# Designing a minibinder for ribosomal protein eL27

The target is large ribosomal subunit protein eL27 from Alveolata: MAKFLKYGRVVILLQGRFAGKKAVIVKSSEDGTKDRKFGHVLVAGVERSPKKVTKRMGSKKIQKRTSVKPFIKYVNLNHIMPTRYSVKELCDFKELVKEDKIKNNAKSEVRDTLKKVFVEKYRTINPEEKSASHTKFFFSKLRF

The starting minibinder is: GRRLRKLIELIRDYADFFEEEYGEDEEEVSQFLRIFAKLFRIYGISRDDLEKVDKILEDLNGDELSELARELFRKLREELQ

This is the structural model for those sequences.
């Protein structure tokens, strides 16, 4: 388990408000920190996934359907499920998700920036890249 | 239908993942079963759904579904009881 809980790993949350949602590990603290003495991860995830679009849709409908609602959360290691997927190369999560801004009440600014990046990356998926299936998985809604 | 196929795809994907990374470590599989049970409860997957999956699995050969994946389904039925 621990060897896969590294930067860029896609995980599924198992508890809390975002249970069932997909997220990526931004930072892992396997032995805890002074603030959180249990093993935990900082994740950036997708609360509301973008919808598929067609050629027939107008640009305004496409913009609405490709909207992404991200979230940022510290999560206990026991409340995540690792997947084989990684979006390590999707964007520079270390630069986009800085703990200083999260702790200083600038969390909404970080989410707004993530939203813009996620929308852009979703709309520009290159199907010929090997990473495309990983990116598609990250943005897809888990449904049964 | 689509719901059951997605369940099979998920378990197959994780079975492949475990075979590649853990070599079927028994302790890691057991921990994962508890995690799967939580996920299934979140999405409302019932024992009846898993029993229907069993009929689909009877039509699959060993190349299509690994022994680890079959064991995961078998044990997950027990966890949802």
């Amino acid at each position: 388990m621990a060897k896969f809980l590294k930067y860029g790993r896609v995980v599924i949350l198992l508890q809390g408000r975002f249970a069932g949602k997909k997220a990526v590990i931004v930072k892992s603290s396997e032995d805890g920190t002074k603030d959180r003495k249990f093993g935990h991860v900082l994740v950036a995830g997708v609360e509301r996934s973008p919808k598929k679009v067609t050629k027939r849709m107008g640009s305004k409908k496409i913009q609405k359907r490709t909207s992404v609602k991200p979230f940022i959360k510290y999560v206990n290691l026991n409340h995540i499920m690792p997947t084989r997927y990684s979006v390590k190369e999707l964007c520079d999560f270390k630069e986009l998700v800085k703990e200083d801004k999260i702790k200083n009440n600038a969390k909404s600014e970080v989410r707004d920036t993530l939203k813009k990046v996620f929308v852009e990356k979703y709309r520009t998926i290159n199907p010929e890249e090997k990473s495309a299936s990983h990116t598609k998985f990250f943005f897809s809604k888990l449904r049964f | 239908g689509r719901r059951l196929r997605k369940l099979i795809e998920l378990i197959r994907d994780y079975a492949d993942f475990f075979e590649e990374e853990y070599g079927e470590d028994e302790e890691e599989v057991s921990q994962f079963l508890r995690i799967f049970a939580k996920l299934f409860r979140i999405y409302g997957i019932s024992r009846d759904d898993l029993e229907k999956v069993d009929k689909i699995l009877e039509d699959l050969n060993g190349d299509e579904l690994s022994e680890l994946a079959r064991e995961l389904f078998r044990k997950l039925r027990e966890e949802l009881q």

All structures and binding outcomes here are computed by a model, not measured.

## Variant 1

Q: The starting binder is the first template, or best design so far. What does R3K+D13N+K38L do to it?

A: Predicted binding is weaker. The mutations swap one positive side chain for another and remove a charge from each of the first two helices. Neither design docks convincingly, so contacts cannot explain the drop. The template stays.

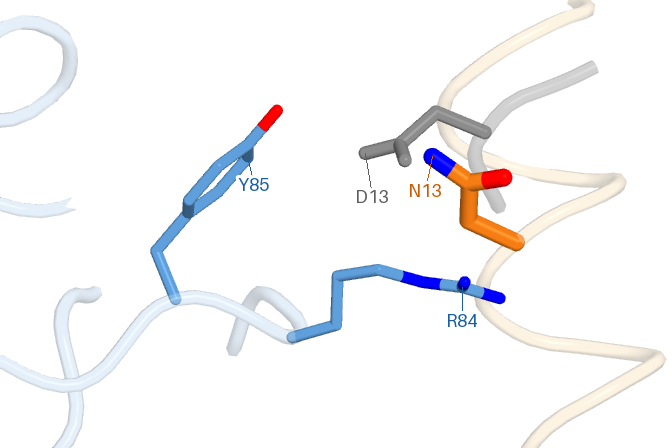
Binder mutation D13N with target R84 and Y85, showing the old side chain in gray, the new one in orange and target residues in blue. Each close-up shows one of several predicted models, with close polar atoms joined by dashes; only those that persist from model to model count as bonds in the text.

## Variant 2

Q: How does the binder fare with Y14Q+Q31E+I45A?

A: It ranks about level with the template. Removing a ring from helix 1, adding an acid to helix 2 and trimming a loop side chain still leave the model unsure where the binder sits. The mutations are dropped.

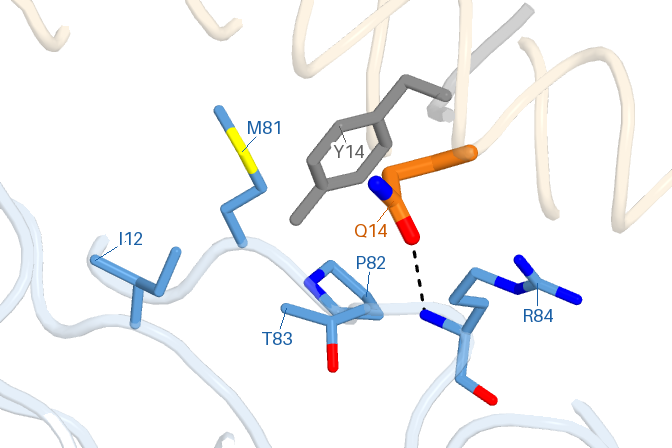
Binder mutation Y14Q with target I12, M81, P82, T83 and R84.

## Variant 3

Q: What happens with L10V alone, in helix 1?

A: The prediction hardly moves. Valine is shorter than leucine but still hydrophobic, and neither gives a reliable binding pose. L10 stays.

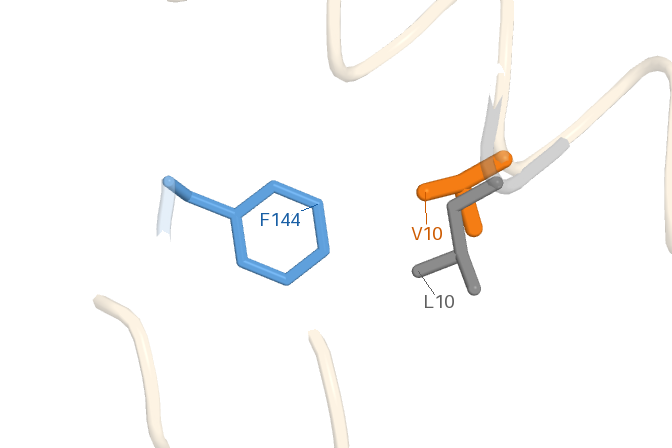
Binder mutation L10V with target F144.

## Variant 4

Q: What comes of I35K, in helix 2?

A: It scores far above the template, and a well-defined pose appears. Binder K35 packs against target M1, L14, N78 and M81 and hydrogen-bonds to the backbone of target L77 and I80.

Lysine pairs a long, greasy stem with an amino tip that can donate hydrogen bonds to backbone carbonyls. Isoleucine has no such tip, so lysine probably supplies an anchor that was missing. This variant becomes the template.

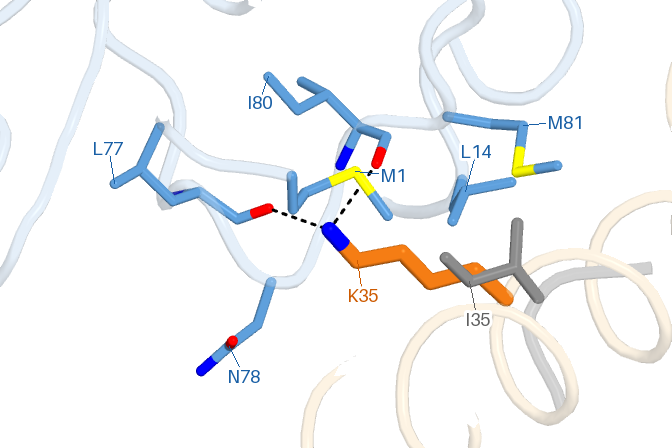
Binder mutation I35K with target M1, L14, L77, N78, I80 and M81.

## Variant 5

Q: How does F32L+L39Y+I42V, all in helix 2, compare?

A: Predicted binding is much weaker. Binder position 32 shifts from target M81 to P82, and V42 keeps target A19 but loses L14. Binder Y39 retains leucine's contacts with target I12 and L14 and also reaches L142 and F144.

Touching more residues need not mean fitting better. The bulky, polar-tipped tyrosine may suit this hydrophobic patch poorly, though any of the mutations could contribute. None is kept.

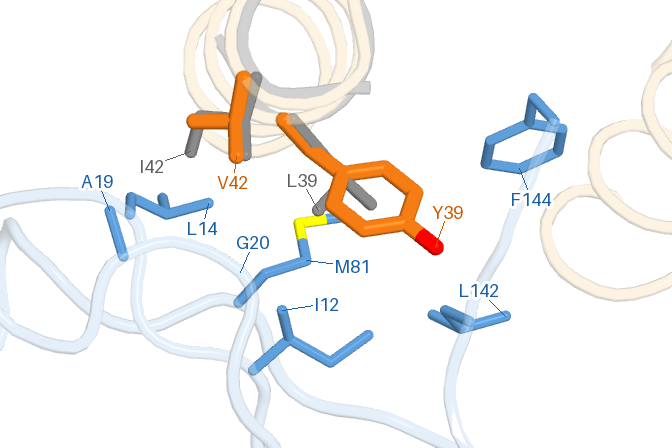
Binder mutations L39Y and I42V with target I12, L14, A19, G20, M81, L142 and F144.

## Variant 6

Q: What is the effect of E9Q+F32Q+R34E?

A: The variant ranks far lower. Binder positions 9 and 34 have no lasting target contact before or after, while position 32 trades packing on target M81 for a glancing touch of P82. Hydrogen bonds from binder Y14 to the target P82 backbone and from K35 to the target L77 backbone disappear, as does binder E20's salt bridge with target R84.

Losses this scattered suggest a shifted pose, with no single mutation clearly responsible. The template stands.

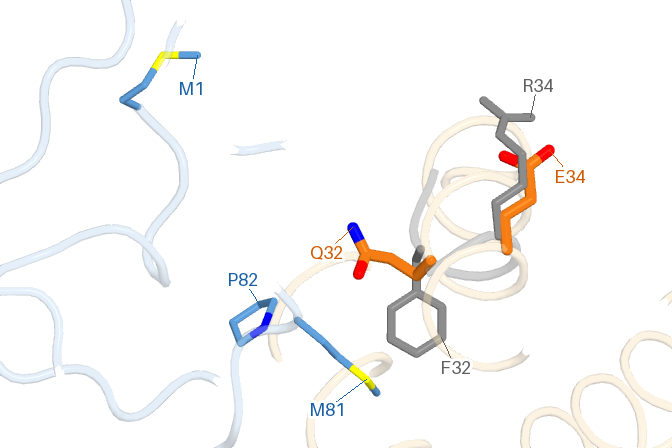
Binder mutations F32Q and R34E with target M1, M81 and P82.

## Variant 7

Q: How does L7M, in helix 1, affect the prediction?

A: It scores about the same. Flexible methionine packs on target F144, which leucine only grazed. Binder D13 and L39 gain packing on target Y85 and L142, respectively, but binder R2 approaches the likewise positive target R143. These effects may cancel, and L7 is retained.

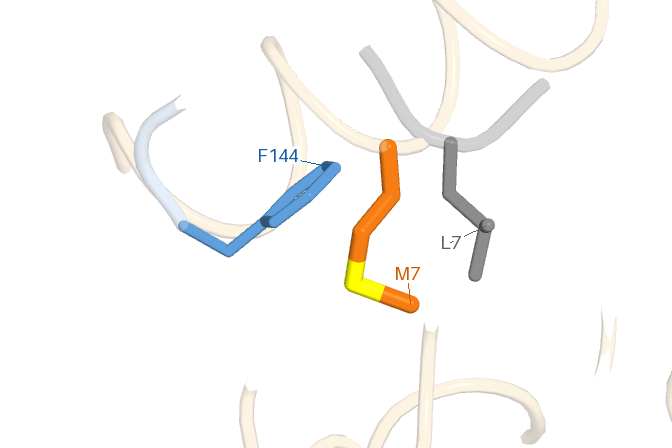
Binder mutation L7M with target F144.

## Variant 8

Q: Where does F17Y+E21V+Y43E rank?

A: It falls far below the template and no longer has a dependable pose. In the template, binder F17 packs on target F4, P82, T83 and R84, while E21 touches target F4 and forms a backbone hydrogen bond with K3. Binder Y43 rests on target G20, L142 and F144, hydrogen-bonding to the G20 backbone.

Putting an acid against that largely nonpolar surface is plausibly costly, but the other mutations may share the blame. All are discarded.

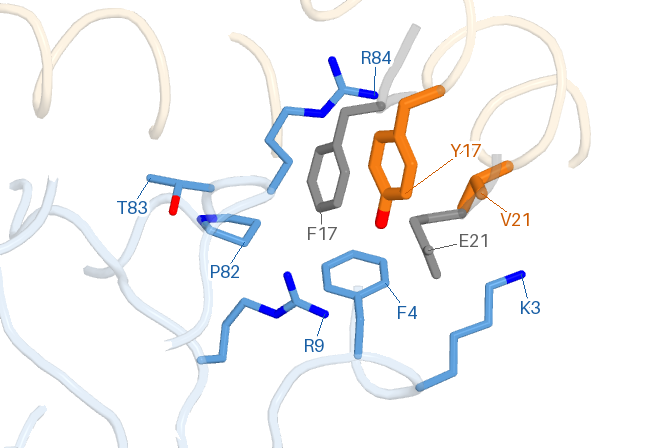
Binder mutations F17Y and E21V, laid onto the earlier design's pose, with target K3, F4, R9, P82, T83 and R84.

## Variant 9

Q: What does K6R+L10F+Y43F do?

A: It comes out ahead in the prediction. Binder F10 keeps leucine's contact with target F144 and adds L142. Binder F43 gives up the hydrogen bond to target G20 but still packs on G20, L142 and F144. Binder R6 touches target F144, as lysine did, though it sits near positive R143.

Binder L39 and F40 also gain contacts with target L142 and F144, respectively. Fuller hydrophobic packing around the target's C-terminus may explain the gain, though no mutation is isolated. This is the new template.

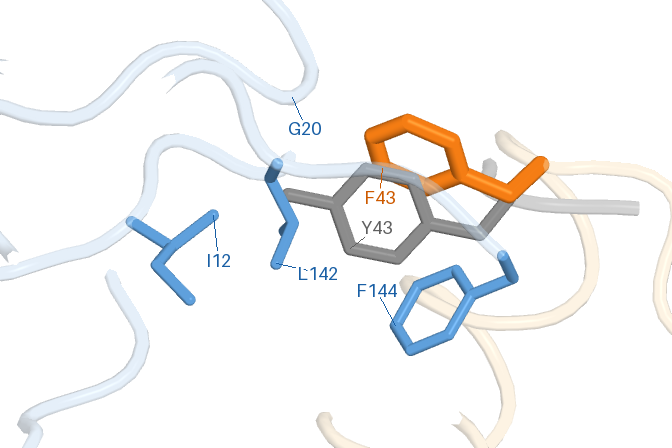
Binder mutation Y43F with target I12, G20, L142 and F144.

## Variant 10

Q: How does the binder respond to D16I+E21N+R77K?

A: The combination is predicted to boost binding. Binder position 16 loses its salt bridge with target R84, as does E20. Binder N21 stays on target F4 without the backbone hydrogen bond to K3, and binder position 77, in helix 4, remains out of contact.

Elsewhere, binder R3 gains a hydrogen bond to the target F144 backbone and F10 reaches target I12, while L39 and F40 lose some packing. This mixed exchange does not readily explain the improvement. All three mutations enter the template.

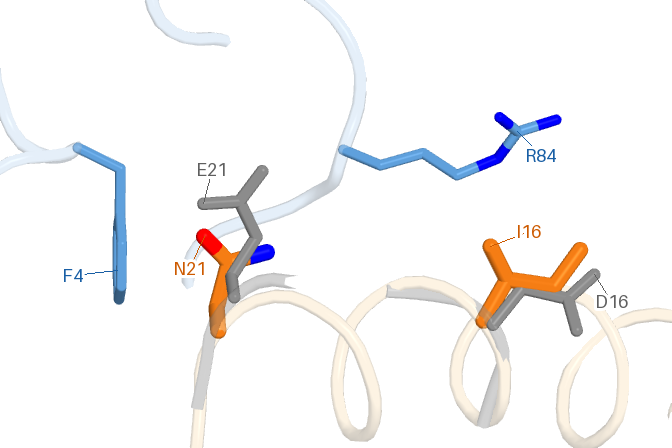
Binder mutations E21N and D16I with target F4 and R84.

## Variant 11

Q: What follows from L7I+Y14Q+L39N?

A: The variant scores far below the template. Binder I7 still touches target F144. Binder Q14 loses tyrosine's packing on target M81 and P82, but keeps T83 and hydrogen-bonds to the backbone of P82 and R84. Binder N39 holds only target L14, losing I12 and L142.

A short, polar asparagine seems a poor substitute for leucine among these hydrophobic residues, although it is not tested alone. The template is unchanged.

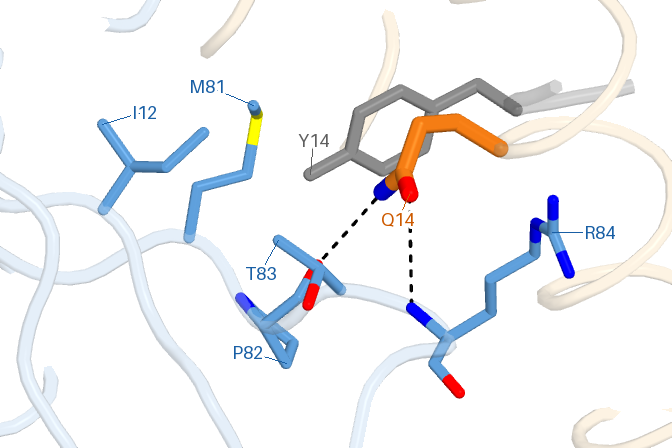
Binder mutation Y14Q with target I12, M81, P82, T83 and R84.

## Variant 12

Q: And how does L7I+Y22L+L39N turn out?

A: It comes out far behind in the prediction. Binder L22, in the loop after helix 1, packs on target F4 as tyrosine did, and I7 keeps target F144. Binder N39 again loses target I12 and L142.

This variant and the previous one share L7I+L39N. The contacts make L39N the likelier cause, but the pair is never separated. Nothing is carried forward.

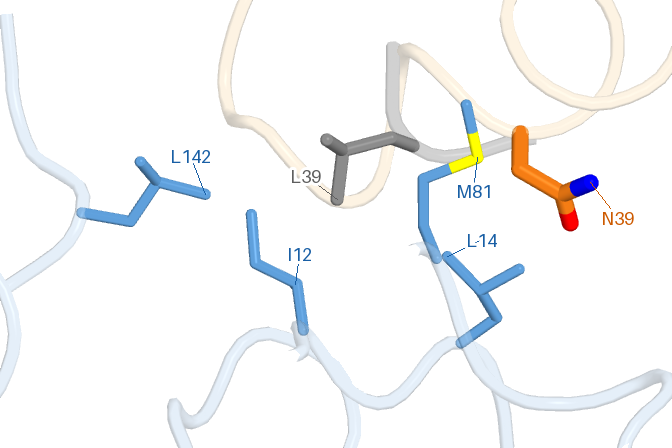
Binder mutation L39N with target I12, L14, M81 and L142.

## Variant 13

Q: What about Y14Q+Y22L+F32Q?

A: Predicted binding is essentially unchanged. Binder Q14 touches target M81 and preserves the hydrogen bond to the P82 backbone. Binder L22 stays on target F4, while Q32 moves from target M81 to F4 and P82. Binder F10 picks up target M81, perhaps compensating.

These three rings appear dispensable here, which strengthens the case against L7I+L39N. It also suggests that F32Q's effect in variant 6 depended on its context, if it mattered at all. The template stays.

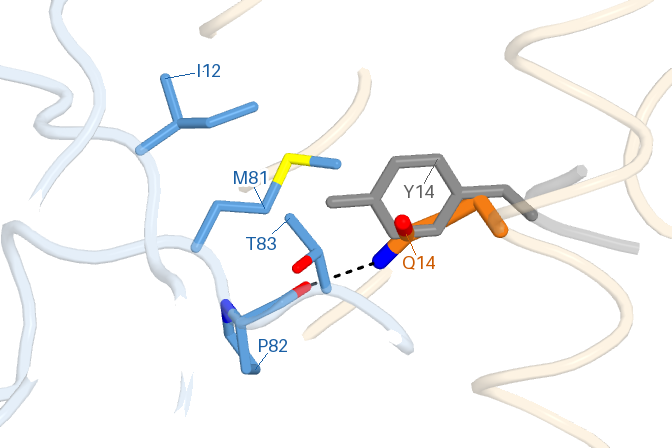
Binder mutation Y14Q with target I12, M81, P82 and T83.

## Variant 14

Q: How does K38R, in helix 2, perform?

A: It ranks alongside the template. Both side chains pack on target L14, while the hydrogen bond moves from target Q15 to the L14 backbone. Either long, positive residue seems able to fill this role, and K38 remains.

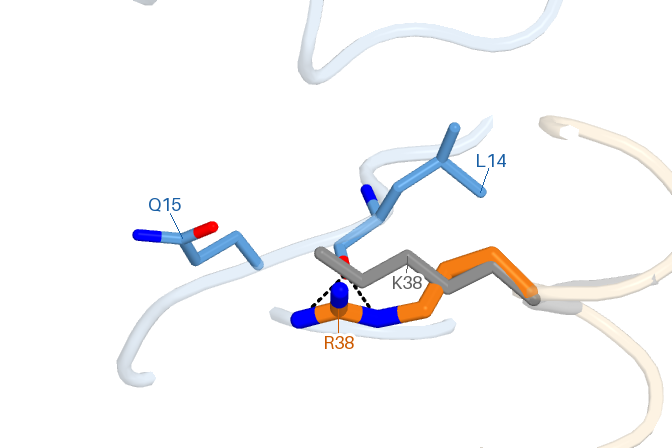
Binder mutation K38R with target L14 and Q15.

## Variant 15

Q: What is the result of I42L, also in helix 2?

A: The prediction is about even. Leucine keeps target A19 but loses L14, while binder L39 regains target M81. The site appears to tolerate different branching in a hydrophobic side chain of the same size. I42 stays.

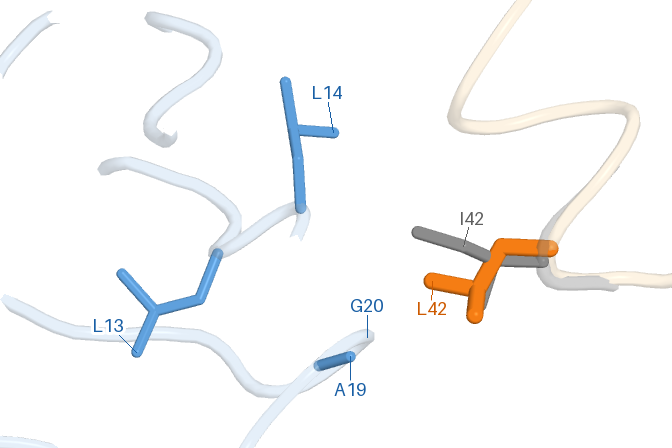
Binder mutation I42L with target L13, L14, A19 and G20.

## Variant 16

Q: How does L7F+F36A+L39M compare?

A: It is predicted to diminish binding sharply. Binder F7 still packs on target F144, but neighboring R6 loses its packing on target R143 and F144. Binder A36 scarcely reaches target M81, where phenylalanine packed. Binder M39 keeps target I12 and L14 and exchanges L142 for M81.

Removing the ring at position 36 may leave a gap, and methionine may fit less snugly than leucine, but their effects cannot be separated from L7F. The template is retained.

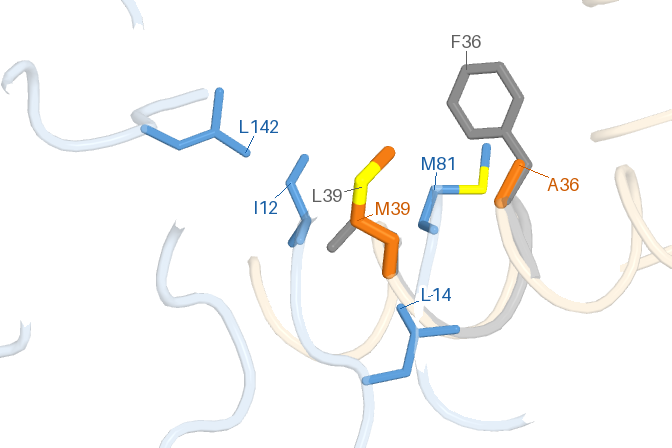
Binder mutations L39M and F36A with target I12, L14, M81 and L142.

## The best design

Variant 10 is the overall best, ranking far above the start with a confidently predicted interface. It carries K6R+L10F+D16I+E21N+I35K+Y43F+R77K.

Its sequence is: GRRLRRLIEFIRDYAIFFEENYGEDEEEVSQFLRKFAKLFRIFGISRDDLEKVDKILEDLNGDELSELARELFRKLKEELQ

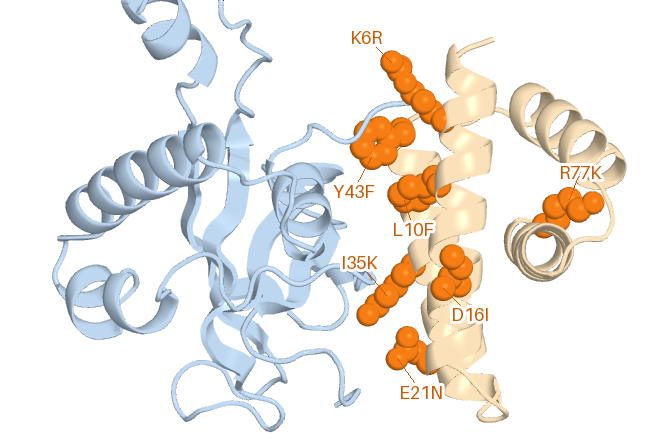
The final complex, with the target in pale blue, the binder in pale orange and side chains that differ from the start as orange spheres.

## What the predictions favor

The clearest preference is for lysine at binder position 35, hydrogen-bonding to the backbone of target L77 and I80. Beside it, the predictions favor hydrophobic cover for target I12, L14, L142 and F144, supplied by binder L7, F10, L39, I42 and F43. Every variant replacing L39 ranks far lower, though always with other mutations present.

Binder F36 on target M81 and F17 on target F4 and P82 through R84 look worth preserving, on similarly indirect evidence. Binder D13 adds polar contacts with target R84 and Y85, and position 38 accepts lysine or arginine. The rings at binder positions 14, 22 and 32 appear replaceable, and salt bridges from positions 16 and 20 seem unnecessary.

The predictions caution against polar or oversized residues at binder position 39, an acid at 43 and a tiny side chain at 36. They favor a lysine anchored to the target's backbone, flanked by well-fitted nonpolar side chains.